User: Which surface of Methanococcus Cas5, a type I-B CRISPR-associated protein, does this nanobody cover?

Target: MKSVVFSAKSEYGRFRKPYTTTSALTFLCIHPVAAKGLIGSLMGIDKSDLYEETKDLKIGIEVLGEINKDLQSVKLLSLKNGMFHFPSNIEFLRCPHYRFYVTWNENKLNELNDKLNVGEWEFTPYLGVSESIAKINHEGMSEVLKVNKADFVNTIIPTKNILPKINLNIKMYSDKIPVKNNSNREYIEYEKIVFAEKNPLYGEISSDDIYQVGGKNVYFF

Starting nanobody: QVQLQESGGGLVQPGGSLRLSCAASGRTSGIIQMSWFRQAPGKEREFVATAAWDRDDTFYADSVQGRFTVSRDNAKNTVYLQMNSLKPEDTAVYYCAIALENYDGELETYWGQGTQVTVSS

Predicted complex (target, then binder):
């Protein structure tokens, strides 16, 4: 079993929280649903086909960048019966940077690897909503090996699958992120995840589904 | 903003037992886990045990597995460490620590003052 590994970074990213009203908040990192969307853009998969074509795609997400949230004010204009504007605050991530570990059916995985090698995309890639173009770097293809016991993980992982080891020198973050959508692009399943900033997360891992990919310990969503 | 108070330390003979307690007070919403660490004279602080706050998962250092049991009482914001079959090498100051999620999703760590456990040789 093999995994394709690539990284993506941009100047800004935003993974919109759907339940906010007056402020447009972001998830702390890219979530699996958005990561499948990014891969769909690289592969040229229309939004209408994305759910069905990515059903068997599994994703591991390593956070390579610092977590920096900015709040920006934007003006909204109405052109109906006149001009007026309302301030609106939009939360975004500055300099998001991720590594992705992808498993998929053999044909799709080989196609993704080939497109990453050539570096030509069918649709323009973004990290979240279309604010900044993502820079994609192909890292290669590696074997996926099941790990019997691990004391660290390089990717985000559900909080139910790890008791993190406290370390005063390393920032850790937790967020409740969407992990599954339906064919209407609605989020139907959320997971509380944890990760360490720019470091492996050490702790007691209670999942049988940790895999080694290129010397990294990966949890697949 | 969070205070941790350990208790239950003392002097015990080899093979004996002690039960440590750690109560959290102040801002305690958002606790993820509570943990025990220890520091012997001349050594670095080492992990002993942890308990998840929202489920029954626990984790132990190899050196205490099978002898120590961590448990919790969420209503009292308290974690316990039952230490059985104590050995002289268990002699240390025992510290309580919590990991607590803040409004921005960052996990903050708070430490107690420690309680001395001495196992006479």
């Amino acid at each position: 079993m093999k995994s394709v590994v690539f990284s993506a970074k941009s100047e800004y990213g935003r993974f919109r929280k759907p339940y906010t009203t007056t402020s447009a908040l972001t998830f702390l990192c890219i979530h699996p649903v958005a990561a499948k969307g990014l891969i769909g853009s690289l592969m040229g998969i229309d939004k209408s086909d994305l759910y069905e074509e990515t059903k068997d795609l599994k994703i591991g997400i390593e956070v390579l960048g610092e977590i920096n949230k900015d709040l920006q004010s934007v003006k909204l204009l109405s052109l109906k019966n006149g001009m007026f504007h309302f301030p609106s605050n939009i939360e975004f991530l500055r300099c998001p940077h991720y590594r992705f570990y992808v498993t998929w059916n053999e044909n799709k995985l080989n196609e993704l690897n080939d497109k990453l090698n050539v570096g030509e995309w069918e649709f323009t890639p973004y990290l979240g909503v279309s604010e900044s173009i993502a820079k994609i770097n192909h890292e290669g293809m590696s074997e996926v090996l099941k790990v019997n016991k691990a004391d660290f993980v390089n990717t985000i992982i559900p909080t139910k699958n790890i008791l993190p080891k406290i370390n005063l020198n390393i920032k850790m973050y937790s967020d409740k992120i969407p992990v599954k959508n339906n064919s209407n692009r609605e989020y139907i399943e959320y997971e509380k995840i944890v990760f360490a900033e720019k470091n492996p997360l050490y702790g007691e891992i209670s999942s049988d589904d940790i895999y080694q990919v290129g010397g990294k310990n990966v949890y697949f969503f | 903003q969070v205070q941790l108070q350990e208790s239950g330390g003392g002097l015990v003979q080899p093979g004996g037992s002690l039960r440590l307690s750690c109560a959290a007070s102040g801002r305690t919403s958002g606790i993820i886990q509570m943990s025990w660490f220890r520091q012997a004279p001349g050594k670095e602080r080492e992990f002993v045990a942890t308990a998840a706050w929202d489920r029954d998962d626990t984790f132990y250092a190899d050196s205490v597995q099978g002898r120590f049991t961590v448990s919790r009482d969420n209503a009292k914001n308290t974690v316990y460490l039952q230490m059985n079959s104590l050995k002289p090498e268990d002699t240390a100051v025992y510290y309580c620590a919590i990991a607590l999620e803040n409004y921005d999703g960052e996990l903050e760590t708070y430490w107690g003052q420690g309680t001395q456990v001495t196992v006479s040789s």

Reply: It covers several strands, a short helical stretch and neighboring loops. Target Leu163, Pro164, Ile166, Leu168 and Met172 offer a nonpolar surface, while the nanobody's CDR3 loop pairs with the target backbone at Met172 and Ser174. Numbering is sequential along each chain, not an antibody scheme. All structures and binding effects here are predicted rather than measured.

User: With the starting nanobody as the parent sequence, what does G105S do?

Reply: Binder Gly105 makes a backbone hydrogen bond with target Ser174. The design comes out far behind in the prediction, with no reliable placement on the target. Glycine may allow a backbone shape that serine adopts less easily.

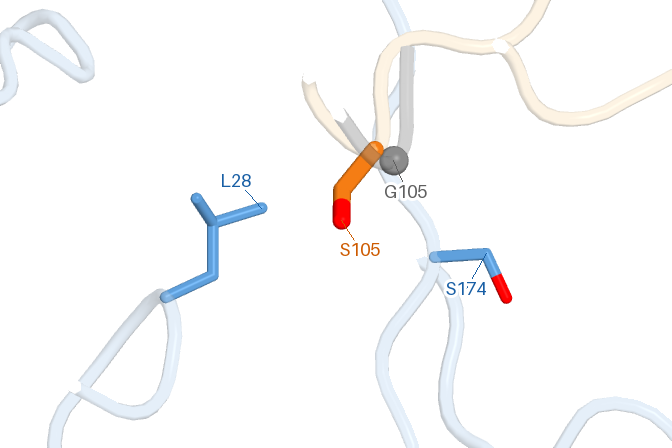
G105S near target Leu28 and Ser174, with the old side chain gray, the new one orange and target residues blue. These views use one predicted model apiece and draw its polar contacts as dashes; the text follows the consensus of the predictions, so the two can differ.

User: What about S35L with F59R?

Reply: Binder Ser35 grazes target Ile166, and binder Phe59 rests against target Glu204. Predicted binding is essentially unchanged, so the parent sequence stays. The leucine packs against target Ile166, while the arginine meets target Leu163 and forms a salt bridge with Glu204. Binder Phe37 loses its Ile166 contact, however, so gains and losses may cancel.

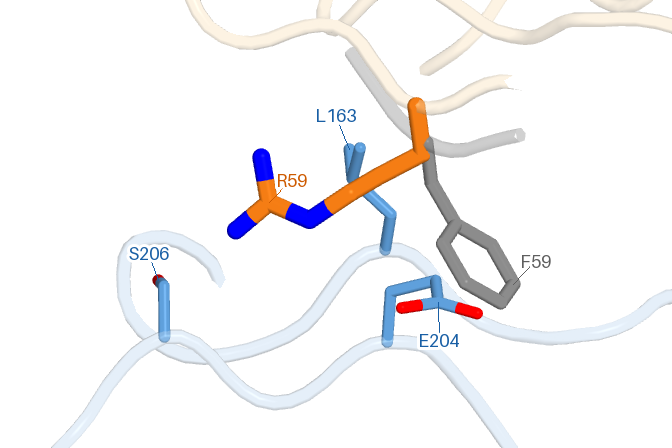
F59R with target Leu163, Glu204 and Ser206.

User: And S35G with L107K?

Reply: Binder Ser35 only skims target Ile166, whereas binder Leu107 holds target Met172 through packing and a backbone hydrogen bond. The predicted effect is strongly negative, and no dependable pose emerges. A charge in this nonpolar patch could be costly, though neither replacement is isolated.

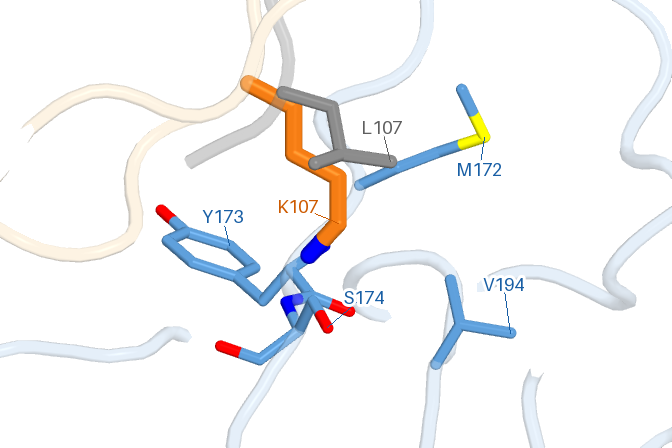
L107K laid onto the parent's pose, with target Met172, Tyr173, Ser174 and Val194.

User: How does G105F fare?

Reply: It replaces the binder glycine paired with target Ser174, and is computed to be highly unfavorable. The pose is uncertain, so contacts cannot explain the result, but lost backbone freedom is again plausible.

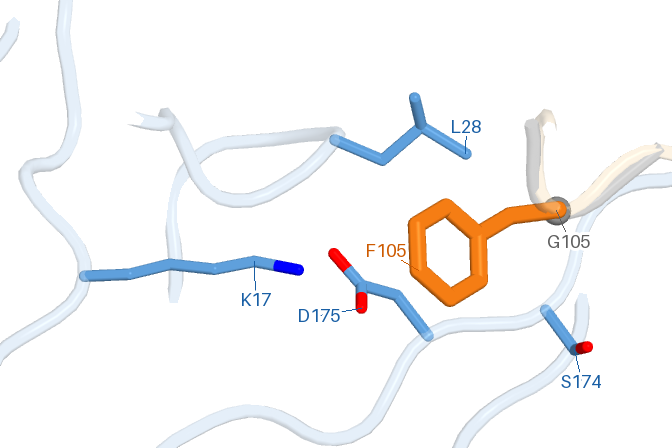
G105F with target Lys17, Leu28, Ser174 and Asp175.

User: What happens with T109V?

Reply: Binder Thr109 lies against target Ile166 and Leu168. The replacement is predicted to improve binding, and this design becomes the parent sequence. Valine retains only the Ile166 contact, so the benefit probably comes from exchanging a hydroxyl for a methyl beside a hydrophobic loop.

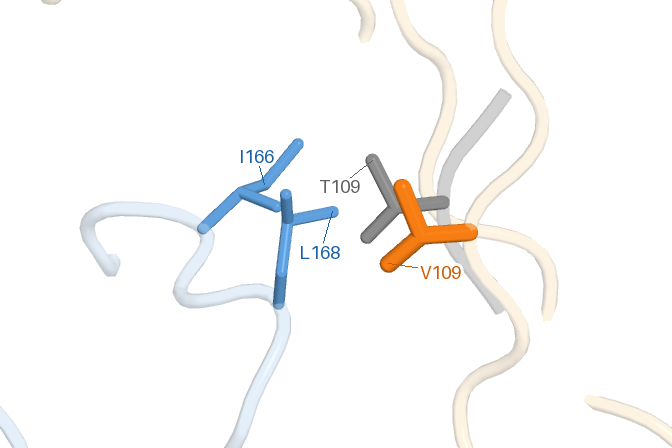
T109V with target Ile166 and Leu168.

User: What about D57S with E106Y?

Reply: Binder Asp57 brushes target Lys160 and Leu163, and binder Glu106 leans on target Tyr173. The design comes out ahead in the prediction, and both replacements carry forward. The serine stays marginal, while the tyrosine contacts target Lys171 as well as Tyr173, and binder Leu107 gains target Ser174. An aromatic ring may cover this strand better, but either replacement could contribute.

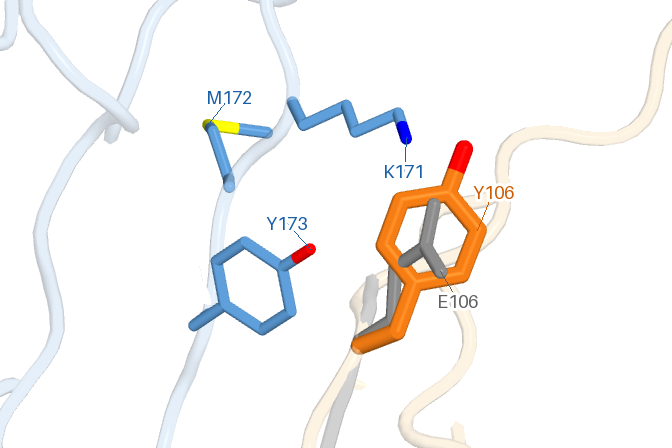
E106Y with target Lys171, Met172 and Tyr173.

User: And A97I with D104L?

Reply: Both binder residues make only faint contact, Ala97 with target Ile166 and Asp104 with target Leu28 and Lys69. Together the replacements are predicted to impair binding severely, leaving no trustworthy pose. The contacts do not explain this; a distorted CDR3 is one possibility.

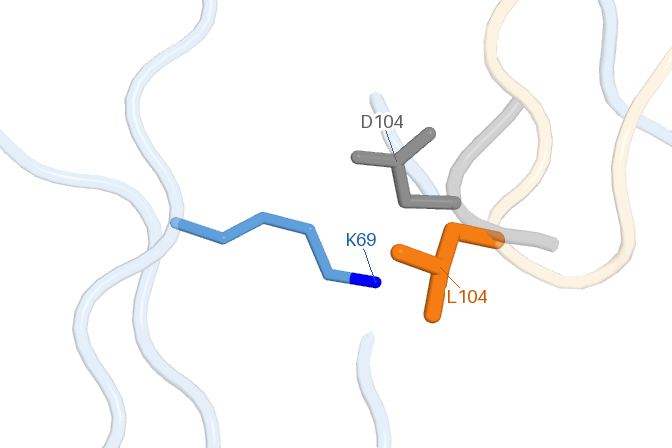
D104L with target Lys69.

User: What does G105N do?

Reply: Binder Gly105 still pairs with the backbone of target Ser174. The predicted effect is negative. Asparagine keeps that bond and adds hydrogen bonds to target Ser174 and Asp175, while binder Phe59 loses contact with target Leu163. The new bonds may not repay the cost of adjusting the loop.

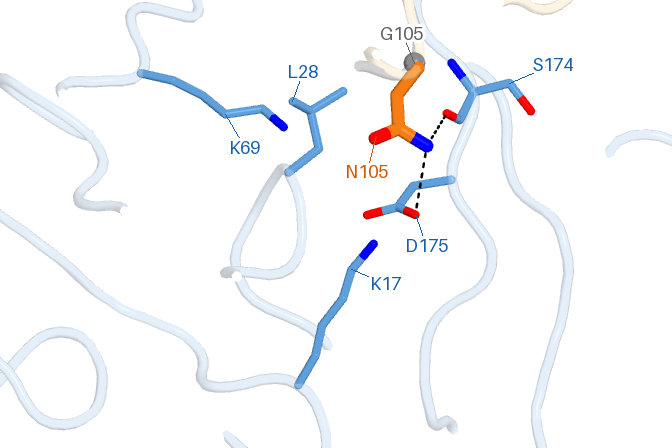
G105N with target Leu28, Ser174 and Asp175 among its neighbors.

User: How about A51L with Y106M?

Reply: Binder Ala51 scarcely reaches target Leu163, while binder Tyr106 covers target Lys171 and Tyr173. This design falls far behind the parent sequence in the prediction and cannot be placed reliably. Losing the ring or crowding the base of CDR2 could be responsible.

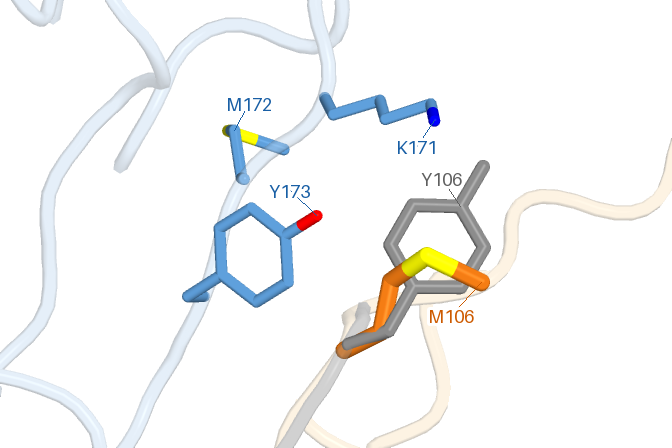
Y106M with target Lys171, Met172 and Tyr173.

User: And G105H?

Reply: The parent's glycine contributes its backbone bond to target Ser174. Histidine is computed to be very unfavorable. It preserves that bond and reaches target Leu28 and Asp175, but binder Leu107 loses its packing against Ser174, suggesting that the loop sits less well.

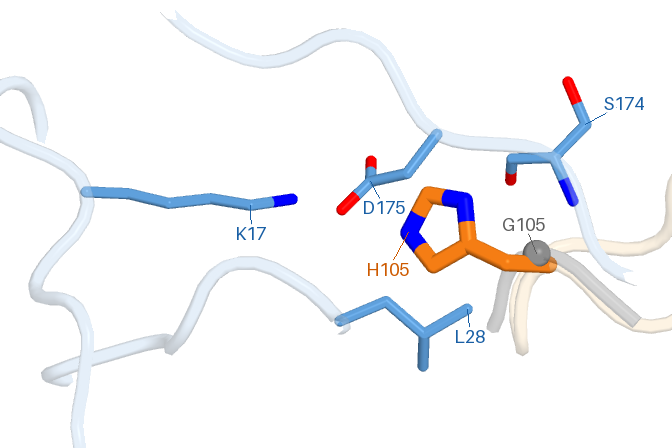
G105H with target Lys17, Leu28, Ser174 and Asp175.

User: What about T58A with G105L?

Reply: Binder Thr58 lightly touches target Leu163 and Glu204, and binder Gly105 bonds to target Ser174. The pair is predicted to impair binding. The alanine only grazes Leu163, while the leucine keeps the backbone bond and meets target Leu28 and Asp175. Losing glycine is a plausible cause, although T58A's share is unknown.

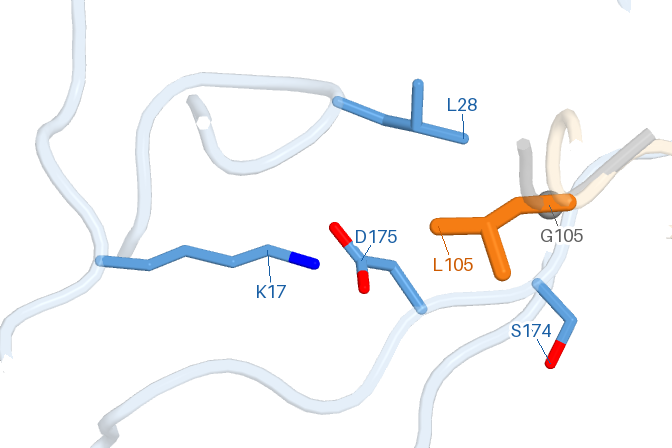
G105L with target Lys17, Leu28, Ser174 and Asp175.

User: How does G105V with L107R fare?

Reply: Binder Gly105 and Leu107 bond to the backbone of target Ser174 and Met172 respectively, and the leucine packs along Met172, Tyr173 and Ser174. The predicted effect is sharply negative, with no credible pose. A branched residue and a new charge may together disrupt the strand pairing.

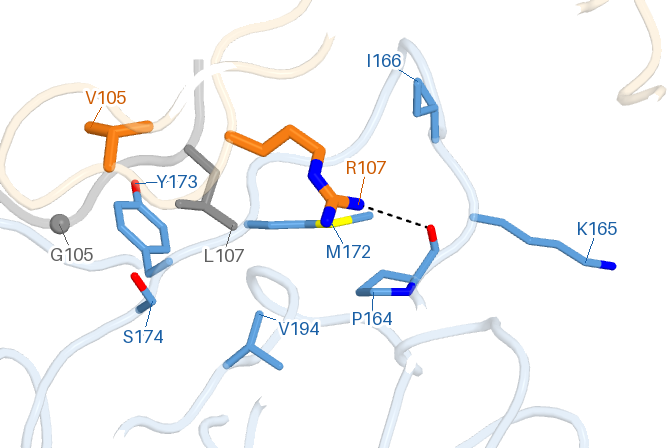
G105V and L107R with target residues including Ile166, Met172, Tyr173 and Ser174.

User: What does G105S do in the current parent sequence?

Reply: The binder glycine has the same backbone partner, target Ser174. Again the design comes out far behind in the prediction. This time serine is modelled with the original bond plus another to Ser174, while binder Phe59 loses target Leu163 and Gly203. A local adjustment may shift the whole nanobody.

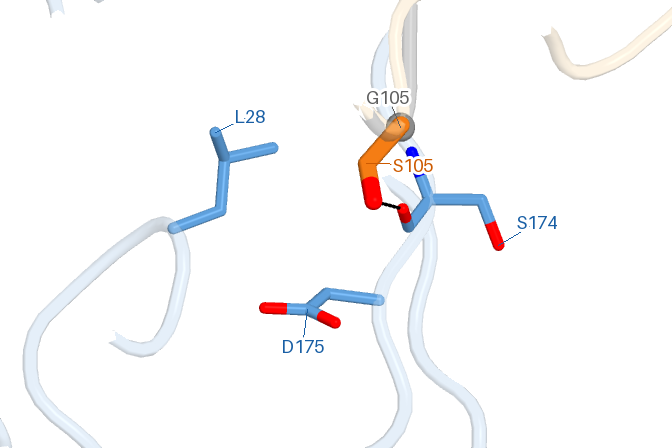
G105S with target Leu28, Ser174 and Asp175.

User: And R55L?

Reply: Binder Arg55, in CDR2, hydrogen-bonds to the backbone of target Thr159 and Ile162 and lies against Lys160. Leucine is predicted to impair binding greatly, and the pose becomes uncertain. Its side chain cannot donate hydrogen bonds to backbone carbonyls, so an anchor is probably lost.

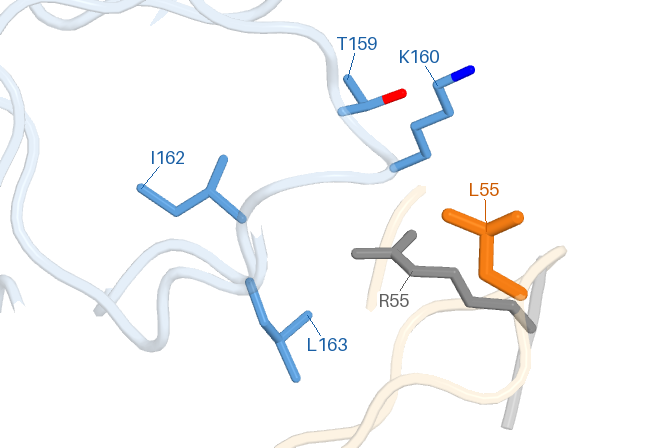
R55L with target Thr159, Lys160, Ile162 and Leu163.

User: What about R55S?

Reply: This replaces the same binder arginine, bonded to target Thr159 and Ile162. It is computed to be strongly unfavorable. Serine makes no lasting contact with the target, suggesting that polarity without arginine's reach is insufficient.

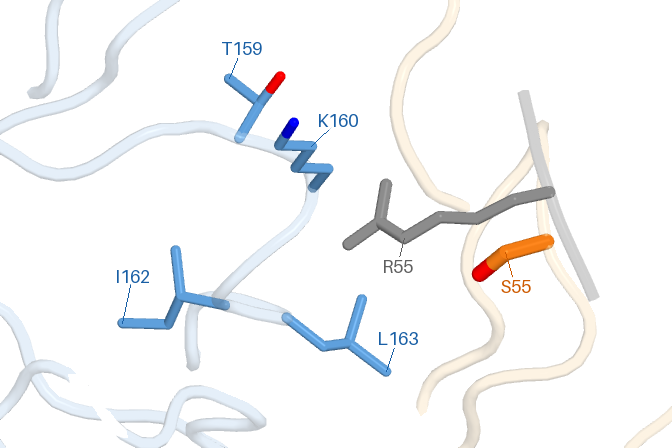
R55S with target Thr159, Lys160, Ile162 and Leu163.

User: What happens with A99L?

Reply: Binder Ala99, in CDR3, just grazes target Ile166. The predicted effect is positive, making this design the parent sequence. Leucine packs against target Pro164 and Met172, probably filling nonpolar space that alanine leaves open. Binder Val109 gains target Leu168, and binder Arg55 adds a bond to the backbone of target Lys160, although some packing against target Leu163 and Lys165 disappears.

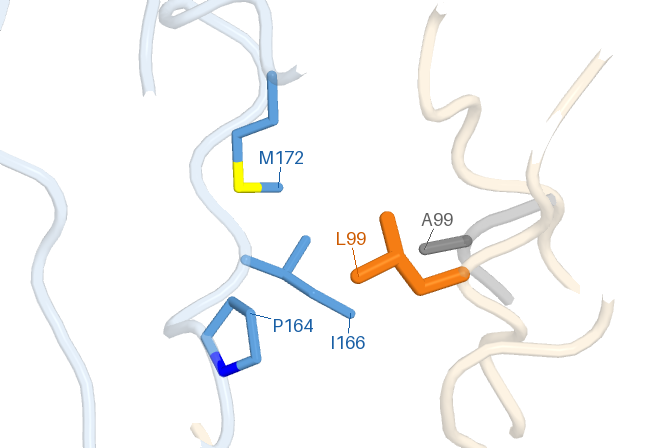
A99L with target Pro164, Ile166 and Met172.

User: And T50W?

Reply: Binder Thr50, in CDR2, sits against target Leu163. The design comes out far behind in the prediction. Tryptophan spreads over target Leu163, Pro164, Lys165 and Gly203, but binder Arg55 loses its bond to target Lys160, and binder Leu107 loses target Ser174. The bulky ring may push these anchors out of position.

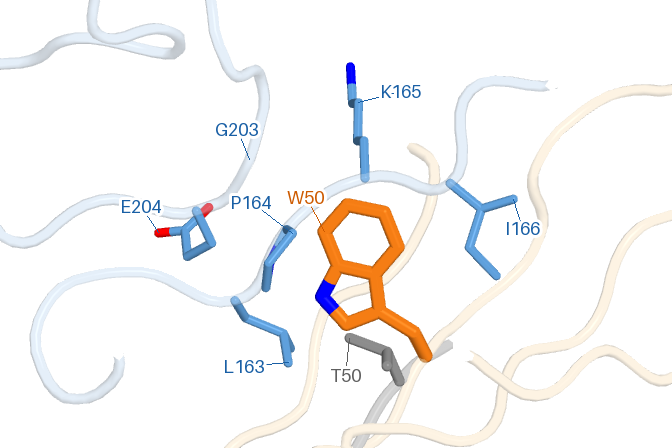
T50W with target residues including Leu163, Pro164, Lys165 and Gly203.

User: Which design is best overall, and what does this target want from a binder?

Reply: The design carrying D57S, A99L, E106Y and T109V comes out far ahead of the start in the prediction, with a confidently modelled interface.

Final sequence: QVQLQESGGGLVQPGGSLRLSCAASGRTSGIIQMSWFRQAPGKEREFVATAAWDRDSTFYADSVQGRFTVSRDNAKNTVYLQMNSLKPEDTAVYYCAILLENYDGYLEVYWGQGTQVTVSS

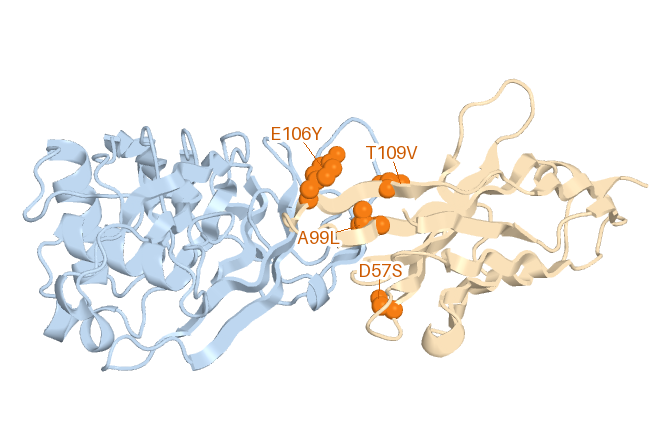
The whole final complex, with the target pale blue, the binder pale orange and side chains that differ from the start as orange spheres.

The predictions favor hydrophobic packing between well-placed polar anchors. Binder Phe37, Leu99, Leu107 and Val109 cover target Pro164, Ile166, Leu168 and Met172. Binder Tyr106 lies over target Lys171 and Tyr173, though its predicted benefit is seen only alongside D57S.

Among the anchors, binder Gly105 and Leu107 pair with the target strand, and binder position 55 favors arginine's long hydrogen-bonding side chain. Binder Gln33 bonds to the backbone of target Pro164, and binder Glu101 forms a salt bridge with target Lys192, but no replacement tests either.

The predictions disfavor every replacement tried at binder Gly105, small or large, as well as leucine or serine at 55 and tryptophan at 50. Positive charge at 107 also looks unfavorable, though it appears only in paired replacements. Added contacts seem to help only when the existing anchors stay well seated.